User: The target is a DUF1971 domain-containing protein: MNKFLSRMEKDLVCYKKMPLWSGRVPDGFKCKHNTKVGTWAKLEIYKGSLDFAFLTDKGEITEQFTFTKENQPPFIEPQKWHKIVSCSDDIECQLSFYHKEKAEPQQ
The starting design is a 92-residue minibinder: GPEERRRLARERARELIRELLATFTPEEIEEARDPDFRNSPFAELKRIVEDAARGDRSARERFRELRERARGYRQAEFHYIFELLEEVFRLQ

Here is the predicted structure of the unmutated complex.
């Protein structure tokens, strides 16, 4: 049973999806970056491998992982600093951005 | 052939621009046109997308200039838009 799907935020809605990256990832994602308030990111790996790091404000690595199709990255929470350290030459992956479904206005 | 490949590439470029425009909220469009954001790289990037969609020939040059001005910009959504627009200009 894939409990990972049941742990996804049920109210997350994808609102932007990048084209598939094949053989490389864009240079901007290899530098320290984050998402704005209220935006989750999901990087899905279809082929190859990708080295990924979470960072402090000052750019120090706090955690580092090797992700593959069999070991997918989690949703990246809003404003969390990170970067792609490197990737294999055969990388195939796709980045998407999510926000929470809008709550109805309170009276 | 080469002519068909060029035609398909232009169609894909137009598709990418339509996708980008569809992701802009009214607030983002208003911000991009606001004089207070005249010098914002993010606002300029959005203006370049709109102008490229209209076939404004200055858009490519302004994009090239923006790349140098915006080195080190830290927001993932900026890079999302930037990468798609780079692909648009590569296909054209």
């Amino acid at each position: 049973m894939n409990k990972f799907l049941s742990r996804m935020e049920k109210d997350l809605v994808c609102y932007k999806k990048m084209p598939l990256w094949s053989g490389r990832v864009p240079d901007g994602f290899k530098c320290k970056h984050n998402t704005k308030v209220g935006t989750w990111a999901k990087l899905e790996i279809y082929k190859g491998s990708l080295d990924f790091a979470f960072l402090t404000d000052k750019g120090e690595i706090t955690e580092q992982f090797t992700f593959t199709k069999e070991n997918q990255p989690p949703f990246i929470e809003p404003q969390k600093w990170h970067k792609i350290v490197s990737c294999s030459d055969d990388i195939e992956c796709q980045l998407s951005f999510y926000h929470k479904e809008k709550a109805e206005p309170q009276q | 052939g080469p002519e068909e490949r060029r035609r398909l590439a232009r169609e894909r470029a137009r598709e990418l621009i339509r996708e980008l425009l569809a992701t802009f909220t009214p607030e983002e469009i208003e911000e991009a046109r606001d004089p207070d954001f005249r010098n914002s790289p993010f606002a300029e990037l959005k203006r370049i997308v709109e102008d490229a969609a209209r076939g404004d020939r200055s858009a490519r040059e302004r994009f090239r200039e923006l790349r140098e001005r915006a080195r080190g910009y830290r927001q993932a959504e900026f890079h999302y838009i930037f990468e798609l627009l780079e692909e648009v200009f590569r296909l054209q």
Where do they meet?

Advisor: The target offers strand residues Tyr15, Lys16 and Phe97, loop residues Met18, Pro19 and Trp81, and the stretch from Pro26 to Lys36. The binder meets them mainly with helix 5 and the preceding loop, helped by helices 1 and 2. All structures and binding effects here are computed, and however believable, none is measured.

Each step is compared with the reference, the best design so far. Mutated residues are always the binder's, and the partners named for them are the target's.

User: The first step combines Y80A and E83N in helix 5. Tyr80 lies against Lys16, Met18 and Phe97, and Glu83 against Met18 and Pro26. What happens?

Advisor: The pair is predicted to stabilize the complex and becomes the reference. Ala80 still touches Met18 and Phe97, and Asn83 keeps Pro26, though binder Glu77 loses its salt bridge to target Lys36. Less bulk or less charge may suit this greasy patch, but neither mutation can be credited alone.

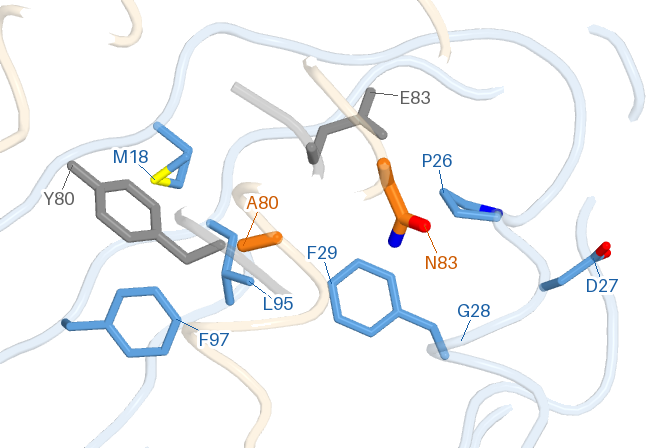
Y80A and E83N near target Met18, Pro26 and Phe97, with old side chains gray, new ones orange and target residues blue. Each close-up shows one of several predicted models, with close polar atoms joined by dashes; the description keeps to bonds found in a majority of the models.

User: What about E77L? Glu77, in helix 5, hydrogen-bonds to Tyr15, forms a salt bridge with Lys16 and rests against both and Phe97.

Advisor: It is a far poorer predicted binder, with no reliable placement on the target. Leucine can make neither polar interaction, which probably explains the loss.

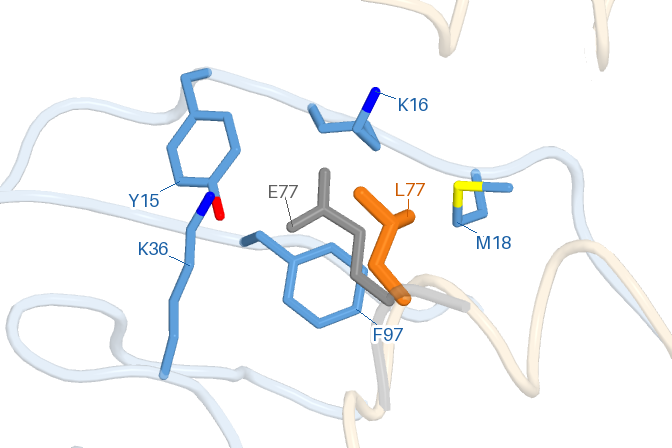
E77L overlaid on the reference pose, with target Tyr15, Lys16 and Phe97.

User: Next is Q75D, in the loop before helix 5. Gln75 hydrogen-bonds to Asn34 and the backbone of Lys36, and leans on that lysine.

Advisor: This is predicted to stabilize the complex, and it is carried forward. Asp75 trades those contacts for a salt bridge with Lys36. A negative charge plausibly suits this lysine-rich surface.

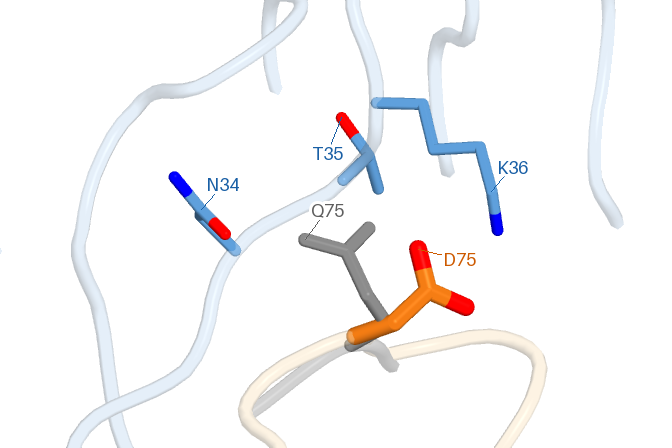
Q75D beside target Asn34, Thr35 and Lys36.

User: And T23S with N83L? Thr23, in helix 1, touches Lys16 and hydrogen-bonds to it through its own backbone. Asn83 sits against Pro26.

Advisor: Together they give a poorer predicted binder, so both are dropped. Ser23 still touches and hydrogen-bonds to Lys16, and Leu83 meets Pro26, but binder Glu28 loses a salt bridge to target Lys16. That may be the cost, though either mutation could be responsible.

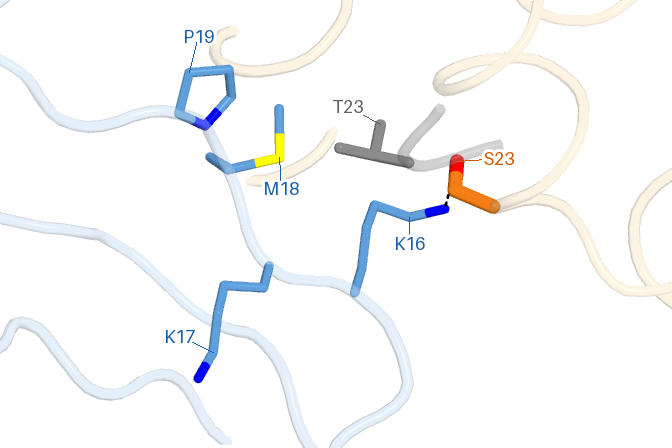
T23S beside target Lys16, Lys17, Met18 and Pro19.

User: How does E28D fare? In the reference, Glu28 of helix 2 pairs with Lys16.

Advisor: The result is a better predicted binder and the new reference. Asp28 makes the same salt bridge, so the contacts don't explain the gain. Perhaps a shorter acid gives up less flexibility on binding.

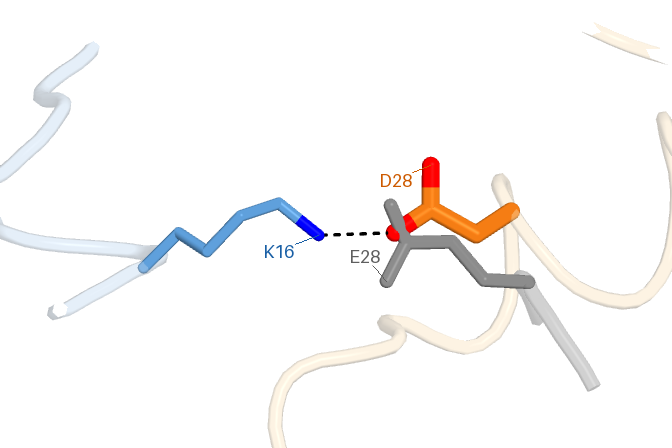
E28D beside target Lys16.

User: Now D75H. In the current reference, Asp75 only grazes Asn34, Thr35 and Lys36.

Advisor: Predicted binding is essentially unchanged, and Asp75 stays. His75 settles against Thr35 and Lys36, while binder Glu77 loses its packing with target Tyr15. The earlier salt bridge from position 75 therefore seems neither persistent nor essential.

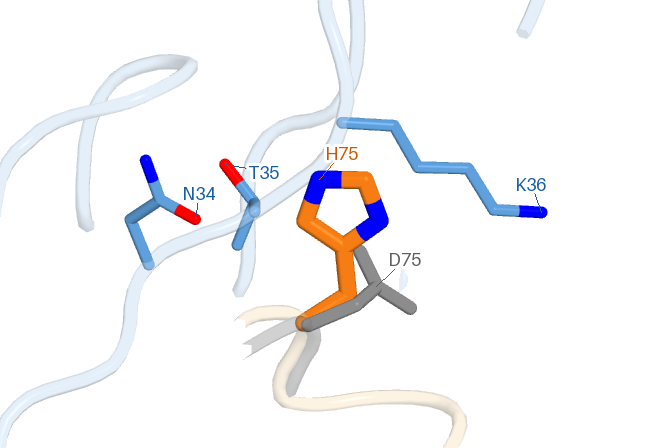
D75H beside target Asn34, Thr35 and Lys36.

User: What does E77D do? Glu77 now bridges to both Lys16 and Lys36, hydrogen-bonds to Tyr15, and contacts Phe97.

Advisor: It is predicted to destabilize the complex greatly. Asp77 retains Tyr15 and Lys16 but no longer reaches Lys36 or Phe97. Binder Thr23 also slips off target Lys16, and binder Arg90 approaches the like-charged target Arg24. Charge alone appears insufficient without glutamate's length.

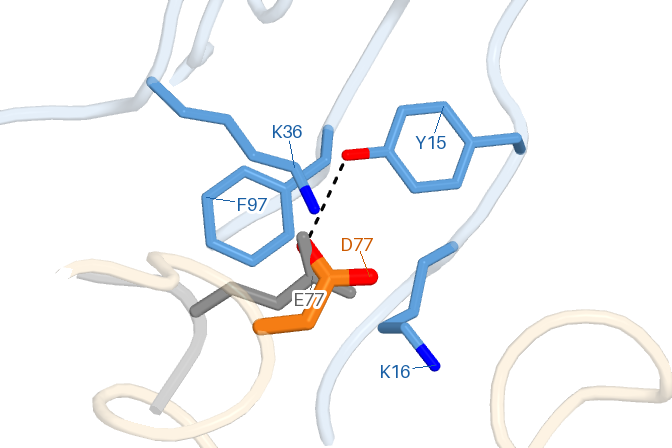
E77D among target Tyr15, Lys16, Lys36 and Phe97.

User: And E77M, replacing that same glutamate between Tyr15, Phe97 and the lysines?

Advisor: This too is a much poorer predicted binder. Met77 fits against Tyr15, Lys16 and Phe97 but lacks the hydrogen bond and salt bridges, and a new pairing of binder Glu31 with target Lys36 does not compensate. The position seems to need reach and a carboxylate together.

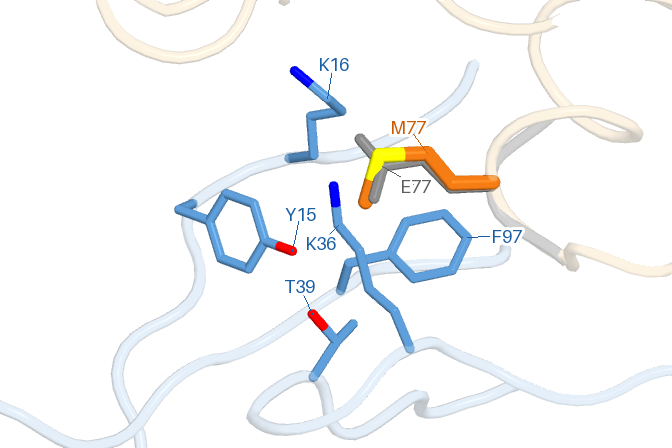
E77M among target Tyr15, Lys16, Lys36 and Phe97.

User: The next step joins D28Y and I81W. Asp28 pairs with Lys16, and Ile81 in helix 5 just brushes Met18.

Advisor: The combination is predicted to destabilize the complex and is not kept. Binder Trp81 presses against Lys16 and Met18, while Tyr28 gives up the salt bridge and only skims Lys36. The binder moves, and its Thr23 and Glu77 lose their packing with target Lys16. Lost charge, added bulk or both could be the cause.

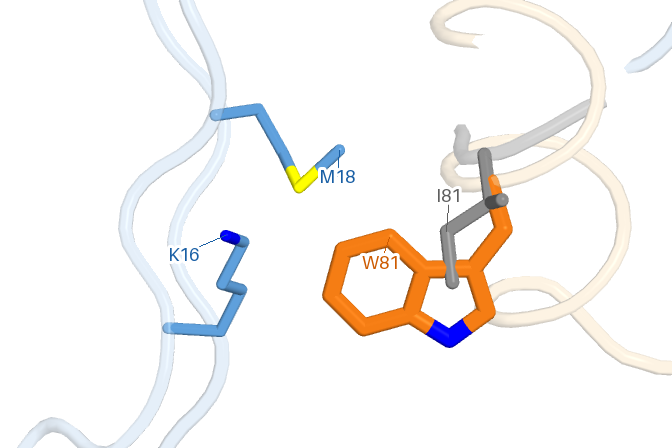
I81W beside target Lys16 and Met18.

User: What about N83Q with L84G? These helix 5 residues lie against Pro26 and Pro19, respectively.

Advisor: They make a better predicted binder, which takes over as the reference. Gln83 keeps Pro26, and Gly84 has no lasting partner. Binder Leu16, Glu19 and Leu20 now gather around target Pro19, although binder His79 leaves target Gly28. Removing the leucine may let helix 1 close in, but the two mutations are not tested separately.

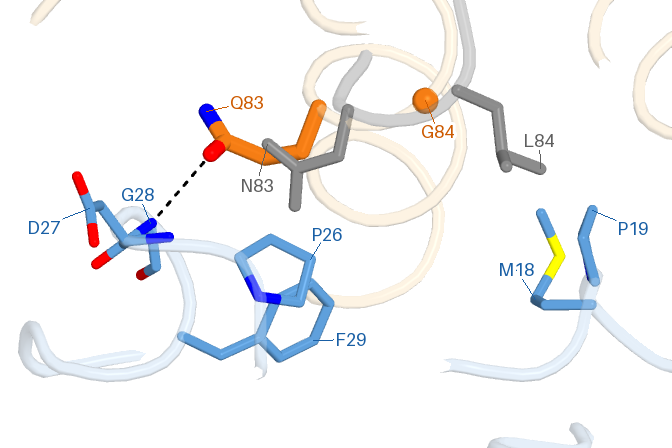
N83Q and L84G near target Met18, Pro19 and Pro26.

User: Then come R74T and Q83N. Loop residue Arg74 lies against Trp81, shares a backbone hydrogen bond with Asn34 and sits near the like-charged Lys32. Gln83 touches Pro26.

Advisor: A large destabilization of the complex is predicted, and no dependable binding arrangement emerges. Asn83 was present in earlier references, so losing arginine is the likelier cause, though this pair cannot establish that.

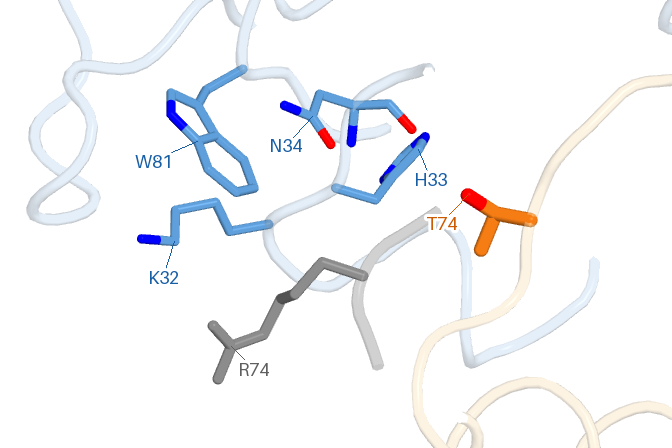
R74T overlaid on the reference pose, with target Lys32, Asn34 and Trp81.

User: How about A80M? Ala80 faces Met18, Phe29 and Phe97.

Advisor: That yields a far poorer predicted binder. Met80 reaches Trp21 and Leu95 and keeps Met18 and Phe29, but loses Phe97. Despite some gains nearby, binder Leu20 parts from target Pro19, and binder Asp75 loses a hydrogen bond to the target Lys36 backbone. The larger side chain probably disturbs how the helix sits, consistent with the earlier gain when alanine replaced tyrosine in a double mutation.

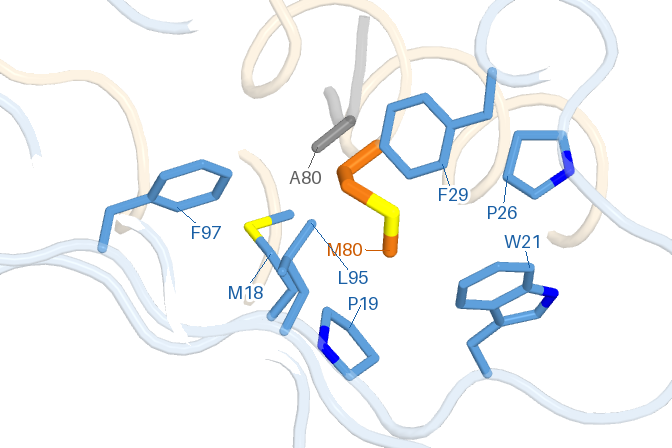
A80M among target Met18, Trp21, Phe29, Leu95 and Phe97.

User: And T23E? Thr23 now touches Met18 as well as Lys16, and keeps its backbone hydrogen bond to the lysine.

Advisor: It is predicted to destabilize the complex severely, leaving the binder's position uncertain. An acid near Lys16 might look attractive, but a long charged side chain may not fit this close contact beside Met18.

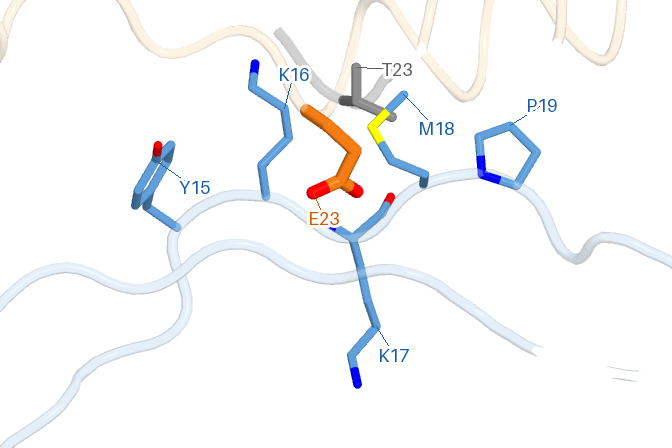
T23E overlaid on the reference pose, with target Tyr15, Lys16 and Met18.

User: What happens with R74S alone? Arg74 still lies between Trp81 and Lys32, its backbone bonded to Asn34.

Advisor: The variant is a much poorer predicted binder and cannot be placed with confidence. This isolates the arginine's importance. Its long, flat-ended side chain on the tryptophan ring is probably worth more than any repulsion from Lys32 costs.

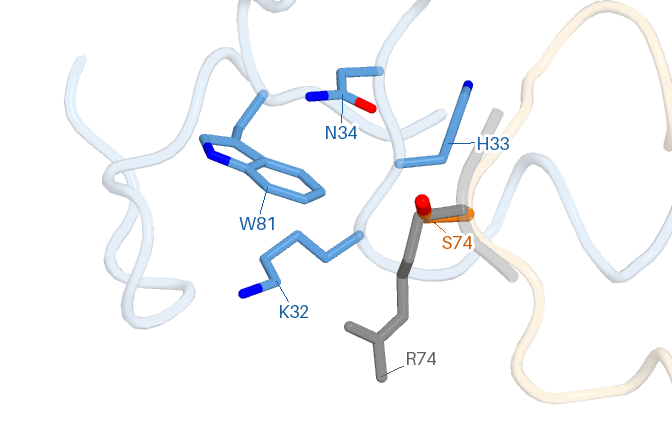
R74S near target Lys32, Asn34 and Trp81.

User: Next, E19K with R74H. Glu19 in helix 1 touches Pro19, and Arg74 has those same contacts with Trp81 and Asn34.

Advisor: These are predicted to destabilize the complex sharply. Lys19 finds no stable partner. His74 keeps Trp81 and the backbone bond, and adds another hydrogen bond to Asn34, but binder Asp75 loses its bond to the target Lys36 backbone. Merely touching the tryptophan may not replace arginine, although E19K could share the blame.

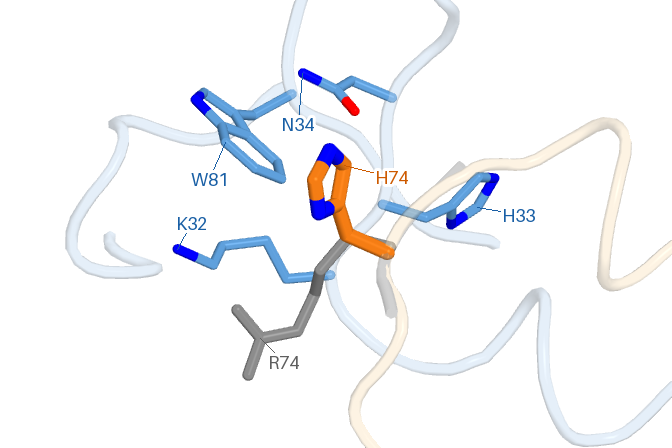
R74H near target Lys32, Asn34 and Trp81.

User: What of E19L with E77I? Glu19 rests on Pro19, while Glu77 engages Tyr15, Lys16, Lys36 and Phe97.

Advisor: The pair is a far poorer predicted binder, without a trustworthy docked structure. Every single replacement of Glu77 fares badly, so isoleucine is the natural suspect, and the effect of Leu19 remains unknown.

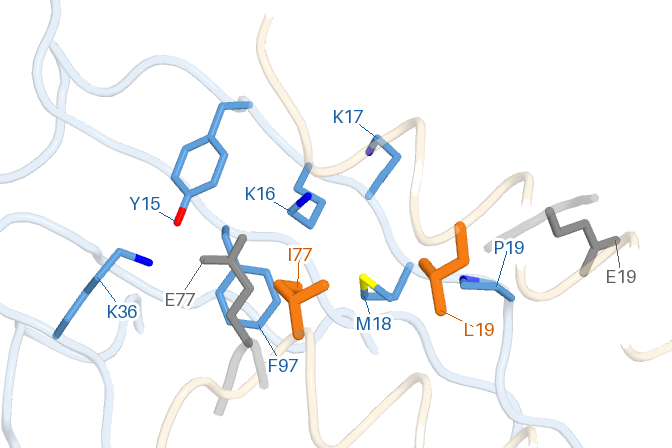
E77I and E19L overlaid on the reference pose, with target Tyr15, Lys16, Pro19, Lys36 and Phe97.

User: And F24Y? Phe24, in the loop after helix 1, makes only glancing contact with Lys16.

Advisor: The added hydroxyl is predicted to destabilize the complex greatly. Tyr24 has no consistent target contact, and the binder repositions. Its Glu19 and Leu20 leave target Pro19, and its Thr23 loses the backbone bond to target Lys16. Phe24 may support the binder's own packing, although the interface contacts cannot show that.

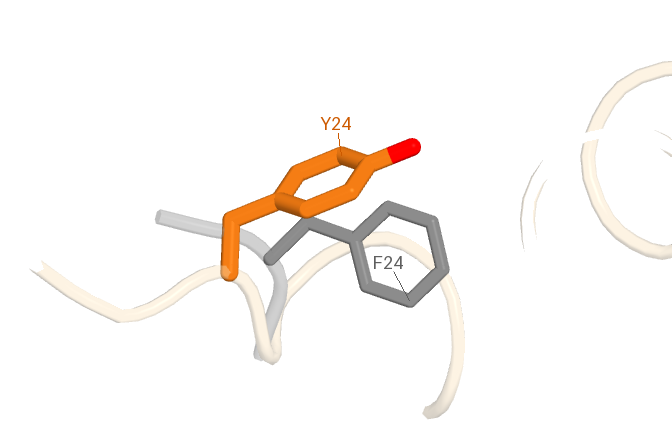
F24Y with the earlier binder overlaid on the new pose, and no target residue near enough to draw.

User: Which design comes out best overall?

Advisor: It is the reference established by N83Q and L84G: GPEERRRLARERARELIRELLATFTPEDIEEARDPDFRNSPFAELKRIVEDAARGDRSARERFRELRERARGYRDAEFHAIFQGLEEVFRLQ
Relative to the start it carries E28D, Q75D, Y80A, E83Q and L84G. It is a far better predicted binder, with a confidently modelled interface that also places binder Thr25 against target Tyr15 and pairs binder Glu87 with target Arg24.

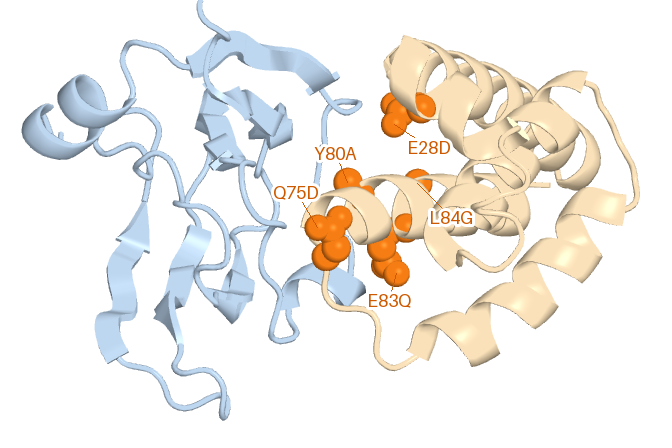
The whole final complex, with the target pale blue, the binder pale orange and side chains that differ from the start as orange spheres.

User: So what does this target want from a binder?

Advisor: The predictions favor glutamate at binder position 77, long and charged enough to link target Tyr15, Lys16 and Lys36 while touching Phe97. They favor arginine at 74 against target Trp81, with the backbones of binder residues 74 and 76 bonded to target Asn34. Alanine at 80 suits the patch formed by target Met18, Phe29 and Phe97.

Around that core, they favor a short acid at 28 and threonine at 23, both facing target Lys16, and phenylalanine at 24. Position 75 accepts aspartate or histidine. Glutamine at 83 and glycine at 84 are favored as a pair, with helix 1 covering target Pro19.

The changes to avoid, going by the predictions, are shortening or neutralizing Glu77, replacing Arg74, putting bulk at 80, glutamate at 23 or tyrosine at 24, and combining large aromatics at 28 and 81.